# Reading the interface of a minibinder for peptidylprolyl isomerase

The starting design is a 94-residue minibinder with three helices and a trailing loop, modelled against a peptidylprolyl isomerase from placental mammals.

Starting design: MKEELKELMESLKEIIEKSEKLIKENKEELPKKPLKILEELISKGKELLKEVEEKGDSAENELYSLIVVIRFYYYYLKGDEYPEPIAQSIKFNQ

Target: MGVQVETISPGDGRTFPKRGQTCVVHYTGMLEDGKKFDSSRDRNKPFKFMLGKQEVIRGWEEGVAQMSVGQRAKLTISPDYAYGATGHPGIIPPNATLVFDVELLKLE

Co-folded model of the target and the binder:
Amino acid sequence: MGVQVETISPGDGRTFPKRGQTCVVHYTGMLEDGKKFDSSRDRNKPFKFMLGKQEVIRGWEEGVAQMSVGQRAKLTISPDYAYGATGHPGIIPPNATLVFDVELLKLE
Amino acid sequence: MKEELKELMESLKEIIEKSEKLIKENKEELPKKPLKILEELISKGKELLKEVEEKGDSAENELYSLIVVIRFYYYYLKGDEYPEPIAQSIKFNQ
């Protein structure tokens, strides 16, 4: 249970996010069956969030913290690290495993 | 572990309080579908808080998930620019 991080493309292997840093990423989010529900790539605008501020689901906090700058990875996130039994009404059903293709572009 | 639980409980209480104030002050002006969703989430949040306080169960992940979703609807309805972590494609037919 939690988040599984599978490397698609390696990063620099030495620059990892710390609490309080802003992570700049591109992502595509999918349900377990592959149905896309969101993508920053479709907007051609990277998404930014500050690590440790509860701005993103727990699977992202733990998964992205394991990524080095430049890395692109597949994050498979169990429901309890995502939206749990509540889901995200209208988008994510209850108890959904989520899959994200995340690329860590830079830290700020 | 007990410190993380306390922080999450306080965070959930805070966003519930902010959300209830927003609703009380603006109910007739807010879009109905996301408002109904936020009201249901607030109810769930209050139930979870009571359960944790009475039973002392560890519920950090459940608290965390609920905080994230309530914050999304709060800022969406408030109209502030809040970076949507993973749901920027949400559209409500208002």
């Amino acid at each position: 249970m939690g988040v599984q991080v599978e490397t698609i493309s390696p990063g620099d292997g030495r620059t990892f996010p710390k609490r309080g840093q802003t992570c700049v990423v591109h992502y595509t989010g999918m349900l377990e069956d592959g149905k896309k529900f969101d993508s920053s790539r479709d907007r051609n605008k990277p998404f930014k969030f500050m690590l440790g501020k509860q701005e993103v689901i727990r699977g992202w906090e733990e998964g992205v913290a394991q990524m080095s700058v430049g890395q692109r990875a597949k994050l498979t996130i169990s429901p309890d690290y995502a939206y749990g039994a509540t889901g995200h009404p209208g988008i994510i059903p209850p108890n959904a495993t989520l899959v994200f293709d995340v690329e860590l572009l830079k830290l700020e | 572990m007990k410190e993380e639980l306390k922080e999450l409980m306080e965070s959930l209480k805070e966003i519930i309080e902010k959300s209830e104030k927003l609703i009380k002050e603006n109910k007739e002006e807010l879009p109905k579908k996301p408002l109904k969703i936020l009201e249901e989430l607030i109810s769930k949040g209050k139930e979870l808080l009571k359960e944790v306080e009475e039973k002392g169960d560890s519920a950090e992940n459940e608290l965390y998930s609920l905080i994230v979703v309530i914050r999304f609807y709060y800022y969406y309805l408030k109209g502030d620019e809040y970076p949507e972590p993973i749901a920027q494609s949400i559209k409500f037919n208002q």

The third helix lies along target Gln54, Arg58, Tyr83 and His88, while the loop crosses target Phe37, Phe47 and Ile91. Every structure here is computed, and every verdict on binding comes from those models rather than from measurement.

Each candidate modifies the template, the best design so far. Residues belong to the binder unless marked as the target's.

## Candidate 1

Q: Ile37 touches target Pro89, and Ile86 meets target Phe37 and Tyr83. What comes of methionine in place of Ile37 and leucine in place of Ile86?

A: Predicted binding is essentially unchanged, and the template stays. Met37 keeps the same partner, while Leu86 adds target Asp38, His88 and Ile92 without evident benefit.

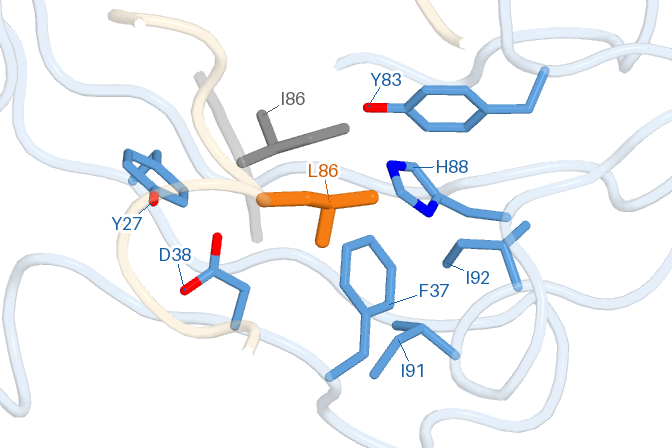
Leucine (orange) in place of Ile86 (gray), with target residues including Phe37, Tyr83 and His88 in blue. Each close-up shows one of several predicted models, with close polar atoms joined by dashes; only those that persist from model to model count as bonds in the text.

## Candidate 2

Q: Glu62 has no stable partner, Ser65 hydrogen-bonds to the target's Ala82 backbone, and Ile86 meets target aromatic rings. What about lysine in place of Glu62, alanine in place of Ser65 and glycine in place of Ile86?

A: The score is about level, so nothing carries forward. Ala65 loses the hydrogen bond and Gly86 only grazes target Tyr27, suggesting that neither original side chain is essential here.

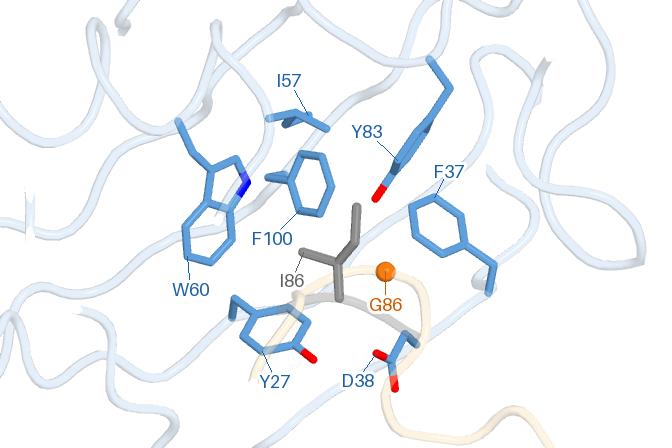
Glycine in place of Ile86, with target Tyr27, Phe37 and Tyr83.

## Candidate 3

Q: In the third helix, Glu60 brushes target Arg58 and Arg71 hydrogen-bonds to the target's Gln54 backbone. How do aspartate in place of Glu60 and lysine in place of Arg71 fare?

A: By the model, binding is about as likely as before, and the template stands. Lys71 bonds to target Gln54 and the target's Lys53 backbone. Both replacements preserve charge, which may explain the tolerance.

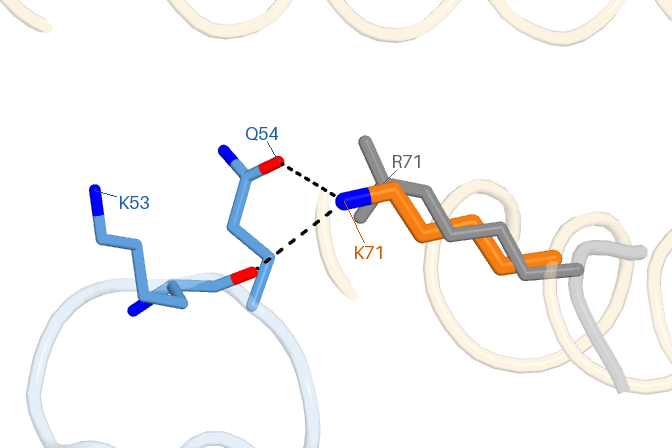
Lysine in place of Arg71, with target Lys53 and Gln54.

## Candidate 4

Q: Leu41, in the second helix, grazes target Thr86. Tyr73 rests against target His88 and bonds to the target's Pro89 backbone. What follows from proline in place of Leu41 and phenylalanine in place of Tyr73?

A: The pair is computed to be roughly neutral and is not kept. Pro41 makes no lasting contact. Phe73 retains target His88, so the missing hydroxyl seems dispensable.

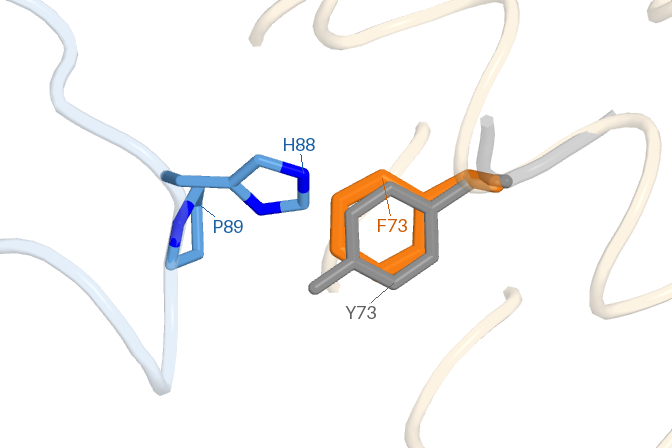
Phenylalanine in place of Tyr73, with target His88 and Pro89.

## Candidate 5

Q: In the loop, Glu84 skims target Phe47, Pro85 meets target Phe47 and Val56, and Ala87 skims target Asp38. What happens with threonine in place of Glu84, isoleucine in place of Pro85 and serine in place of Ala87?

A: Predicted binding is improved, making this the template. Ile85 additionally reaches target Ile57, Trp60 and Phe100. Backbone hydrogen bonds link Ile85 to target Tyr27 and Ser87 to target Asp38, while Thr84 stays peripheral. Filling the hydrophobic pocket plausibly helps, though no replacement is tested alone.

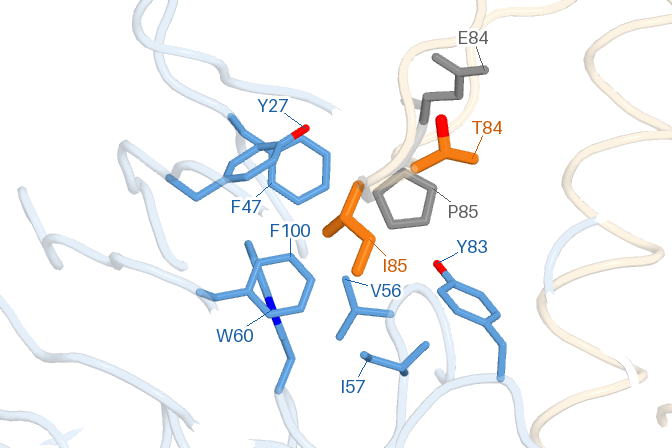
Isoleucine in place of Pro85 and threonine in place of Glu84, with target Tyr27, Phe47 and Trp60.

## Candidate 6

Q: Ser65 contacts target Ala82 and Tyr83, and Ile85 occupies the pocket. What do lysine in place of Ser65 and methionine in place of Ile85 do?

A: The candidate is inferior by the score and is dropped. Lys65 forms a salt bridge with target Asp80 but loses serine's hydrogen bond, and Glu4's bridge to target Arg58 disappears. Met85 keeps the pocket contacts. These flexible side chains may be costly to hold still.

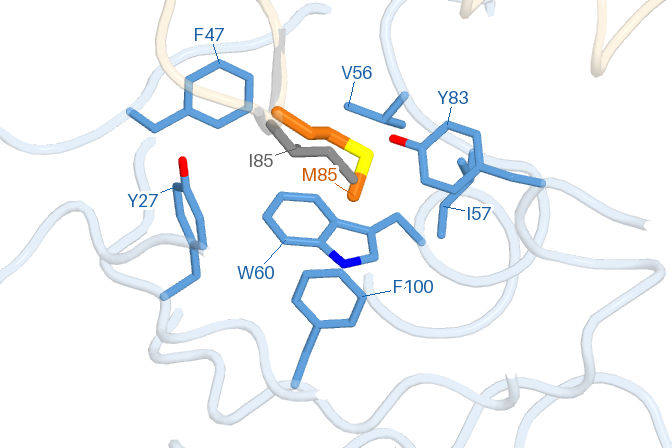
Methionine in place of Ile85, with target Phe47, Trp60 and Phe100.

## Candidate 7

Q: Glu4, in the first helix, pairs with target Arg58, and Val69 nestles against target Tyr83 and His88. What about tyrosine in place of Glu4 and arginine in place of Val69?

A: Predicted binding is weaker, so the template remains. Both new residues make only glancing contact, and Ser65 loses its partners. A long, charged arginine probably fits poorly against the rings that valine covered, though Tyr4 may contribute.

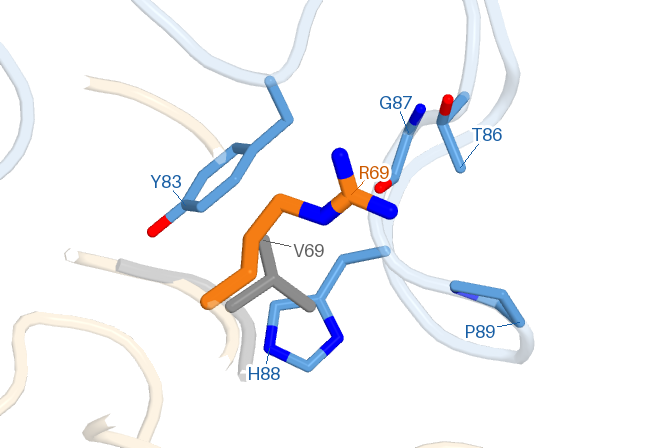
Arginine in place of Val69, with target Tyr83, Thr86 and His88.

## Candidate 8

Q: Ser65 bonds to the target's backbone at Ala82, and Tyr73 engages target His88 and Pro89. How does the model judge methionine in place of Ser65 and glycine in place of Tyr73?

A: They are computed to be unfavorable and are discarded. Met65 touches target Tyr83 and Thr86 without the hydrogen bond, and Gly73 has no persistent partner. Glycine removes a ring contact and may also loosen the helix.

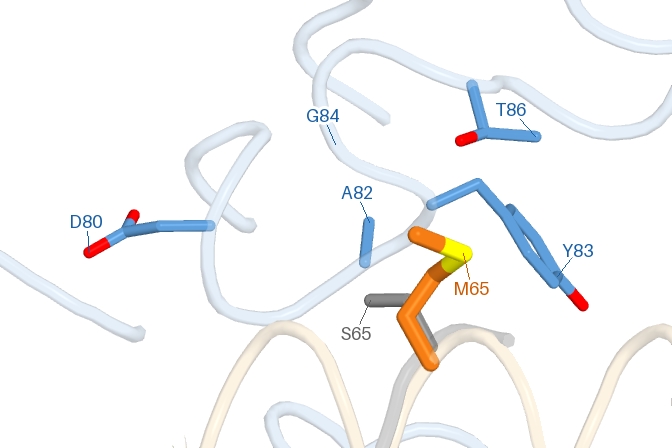
Methionine in place of Ser65, with target Ala82, Tyr83 and Thr86.

## Candidate 9

Q: Tyr64 lies against target Gln54, Ile57 and Arg58, bonding to the target's Val56 backbone. Ile86 touches target Phe37, Tyr83, His88, Ile91 and Ile92. What results from histidine in place of Tyr64 and valine in place of Ile86?

A: This candidate is more likely to bind, by the model, and becomes the template. His64 adds contact with target Glu61 and a hydrogen bond to the target's Arg58 backbone. Val86 gives up target Tyr83 and Ile92, and Glu4's salt bridge goes. Histidine's ring nitrogens may suit the exposed backbone, but valine's share is unresolved.

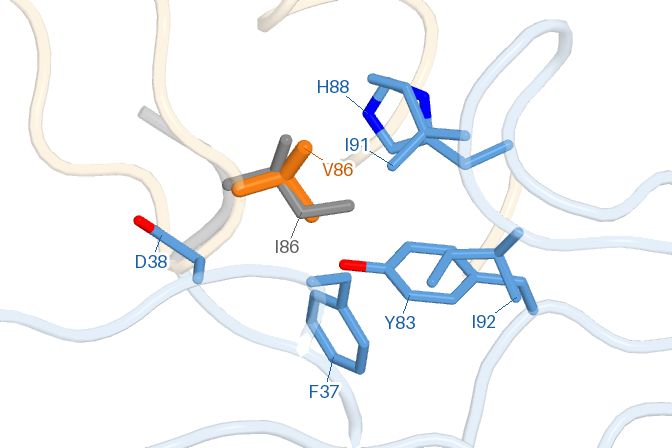
Valine in place of Ile86, with target Phe37, His88 and Ile91.

## Candidate 10

Q: Ser58, in the third helix, has no regular target contact, while Tyr73 still meets target His88 and Pro89. What about glutamate in place of Ser58 and phenylalanine in place of Tyr73?

A: Predicted binding is stronger, and both enter the template. Phe73 keeps target His88 without the hydrogen bond, Glu58 has no stable partner, and Phe92 gains target Ile91. The contacts do not clearly explain the gain, especially as Phe73 also appears in the neutral candidate 4.

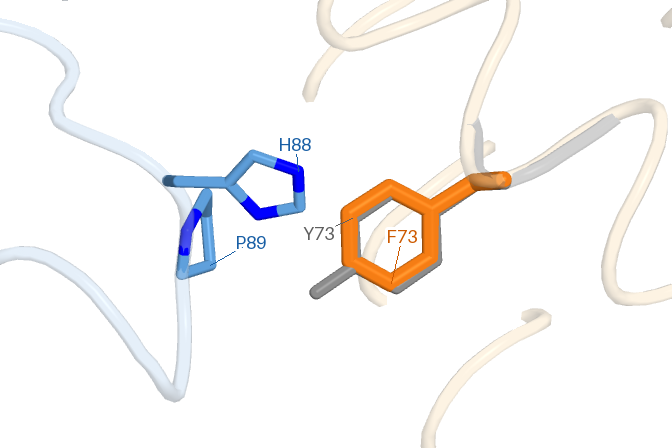
Phenylalanine in place of Tyr73, beside target His88 and Pro89.

## Candidate 11

Q: His64 bonds to the target's Val56 and Arg58 backbone, Phe73 meets target His88, and Pro83 touches target Phe47 and Glu55. What follows from tryptophan in place of His64, tyrosine in place of Phe73 and isoleucine in place of Pro83?

A: Predicted binding is reduced, and the template holds. Tyr73 regains its hydrogen bond, but Trp64 loses the one to target Arg58, and Ile83 leaves target Glu55. Those losses may outweigh the gain.

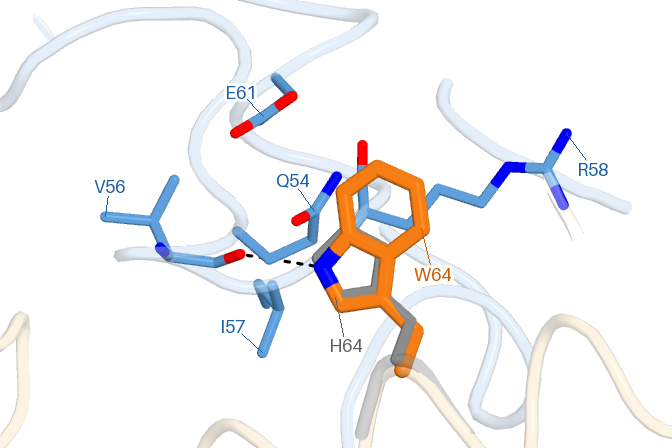
Tryptophan in place of His64, with target Val56, Arg58 and Glu61.

## Candidate 12

Q: Asn61 hydrogen-bonds to target Arg58 and Asp80, Arg71 bonds to the target's Lys53 and Gln54 backbone, and Phe92 touches target Ile91. How do valine in place of Asn61, aspartate in place of Arg71 and valine in place of Phe92 fare?

A: The result is far inferior by the score and is set aside. Those hydrogen bonds vanish, as does the contact at 92. A likely reason is that valine's side chain cannot hydrogen-bond and aspartate cannot donate to backbone carbonyls.

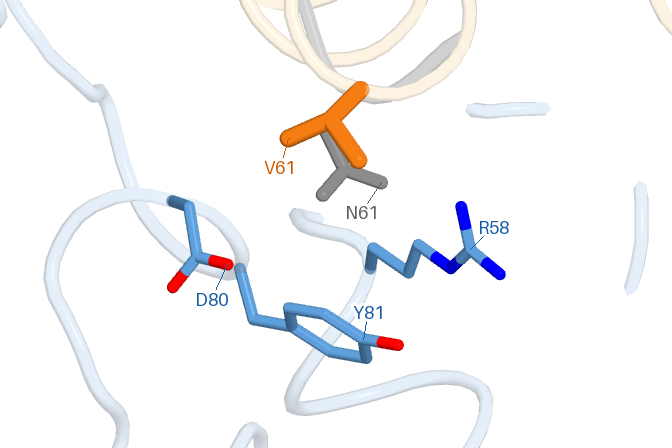
Valine in place of Asn61, with target Arg58, Asp80 and Tyr81.

## Candidate 13

Q: Leu41 brushes target Thr86, and Ile90 leans on target Ile91. What comes of isoleucine in place of Leu41 and phenylalanine in place of Ile90?

A: Predicted binding hardly moves, leaving the template as it is. Ile41 remains marginal and Phe90 adds target Gly90. This patch seems to accept either hydrophobic side chain.

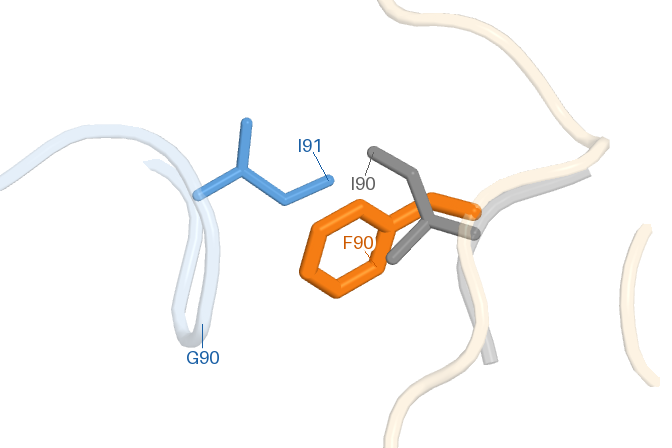
Phenylalanine in place of Ile90, with target Gly90 and Ile91.

## Candidate 14

Q: Asn61 links target Arg58 and Asp80, while Phe72 and Val86 both touch target His88. What happens with valine in place of Asn61, threonine in place of Phe72 and tryptophan in place of Val86?

A: Binding is much less likely, by the model, so none is kept. Trp86 spreads further and hydrogen-bonds to target Tyr83, and Thr72 retains target His88. However, Val61 lacks asparagine's hydrogen bonds, and Ser65 and Val69 lose contacts. Lost polar bonding and crowding by tryptophan are both plausible causes.

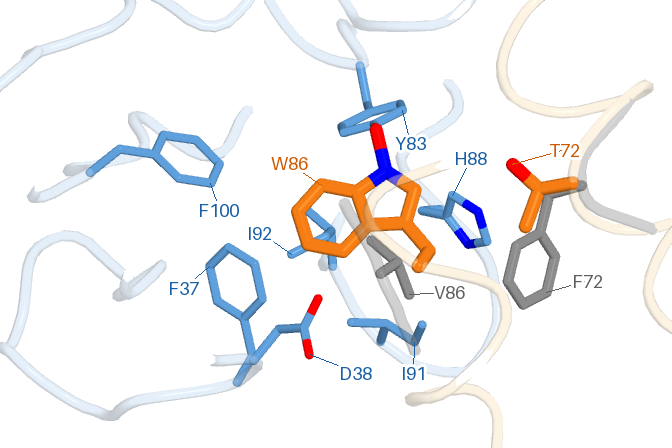
Tryptophan in place of Val86 and threonine in place of Phe72, with target Phe37, Tyr83 and His88.

## Candidate 15

Q: Leu66 rests against target Thr86, and the loop's Glu81 forms a salt bridge with target Lys45. What about lysine in place of Leu66 and methionine in place of Glu81?

A: The pair is computed to be unfavorable, and the template stays. Lys66 hydrogen-bonds to target Thr86, while uncharged Met81 loses the bridge. The new bond may not repay the lost packing and charge pairing.

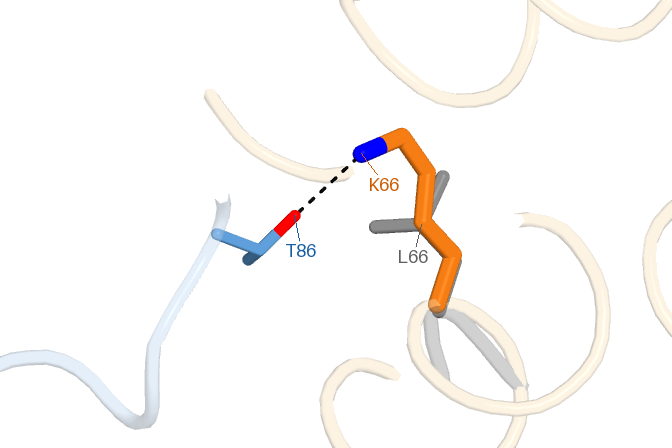
Lysine in place of Leu66, with target Thr86.

## Candidate 16

Q: His64 contacts target Gln54, Val56, Ile57, Arg58 and Glu61, and Phe73 meets target His88. What do glutamine in place of His64 and methionine in place of Phe73 do?

A: Predicted binding is far weaker, and neither is adopted. Gln64 loses target Ile57, Glu61 and the bond to the target's Arg58 backbone, while Met73 finds no lasting partner. Flexible chains probably cover these surfaces less well than rings.

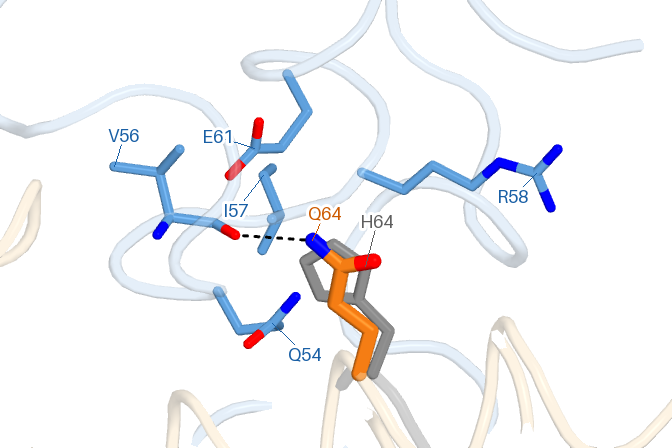
Glutamine in place of His64, with target Ile57, Arg58 and Glu61.

## What the target wants

The best design is candidate 10, which accumulates Glu58, His64, Phe73, Thr84, Ile85, Val86 and Ser87. It is far superior to the start by the score, and its interface is predicted with confidence.

Final design: MKEELKELMESLKEIIEKSEKLIKENKEELPKKPLKILEELISKGKELLKEVEEKGDEAENELHSLIVVIRFFYYYLKGDEYPTIVSQSIKFNQ

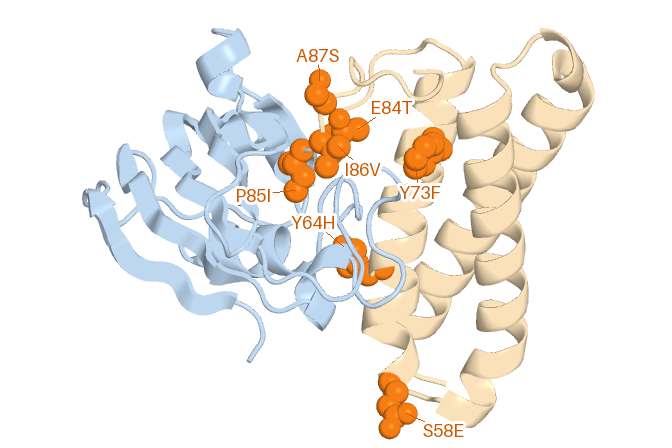
The final complex, with the target pale blue, the binder pale orange and side chains that differ from the start as orange spheres.

Because replacements come in groups, individual preferences are inferences. In the loop, the predictions favor a branched hydrophobic residue at 85 for the pocket around target Trp60, a modest side chain at 86, and an acid at 81 facing target Lys45.

Along the third helix, they favor hydrogen bonding from Asn61 and His64, a small residue at 65, nonpolar residues at 66 and 69, a positive hydrogen-bond donor at 71, and an aromatic ring at 73 against target His88. They disfavor designs with valine at 61, long chains at 65 or 69, an acid at 71, no ring at 64 or 73, or tryptophan at 64 or 86, even when new contacts appear.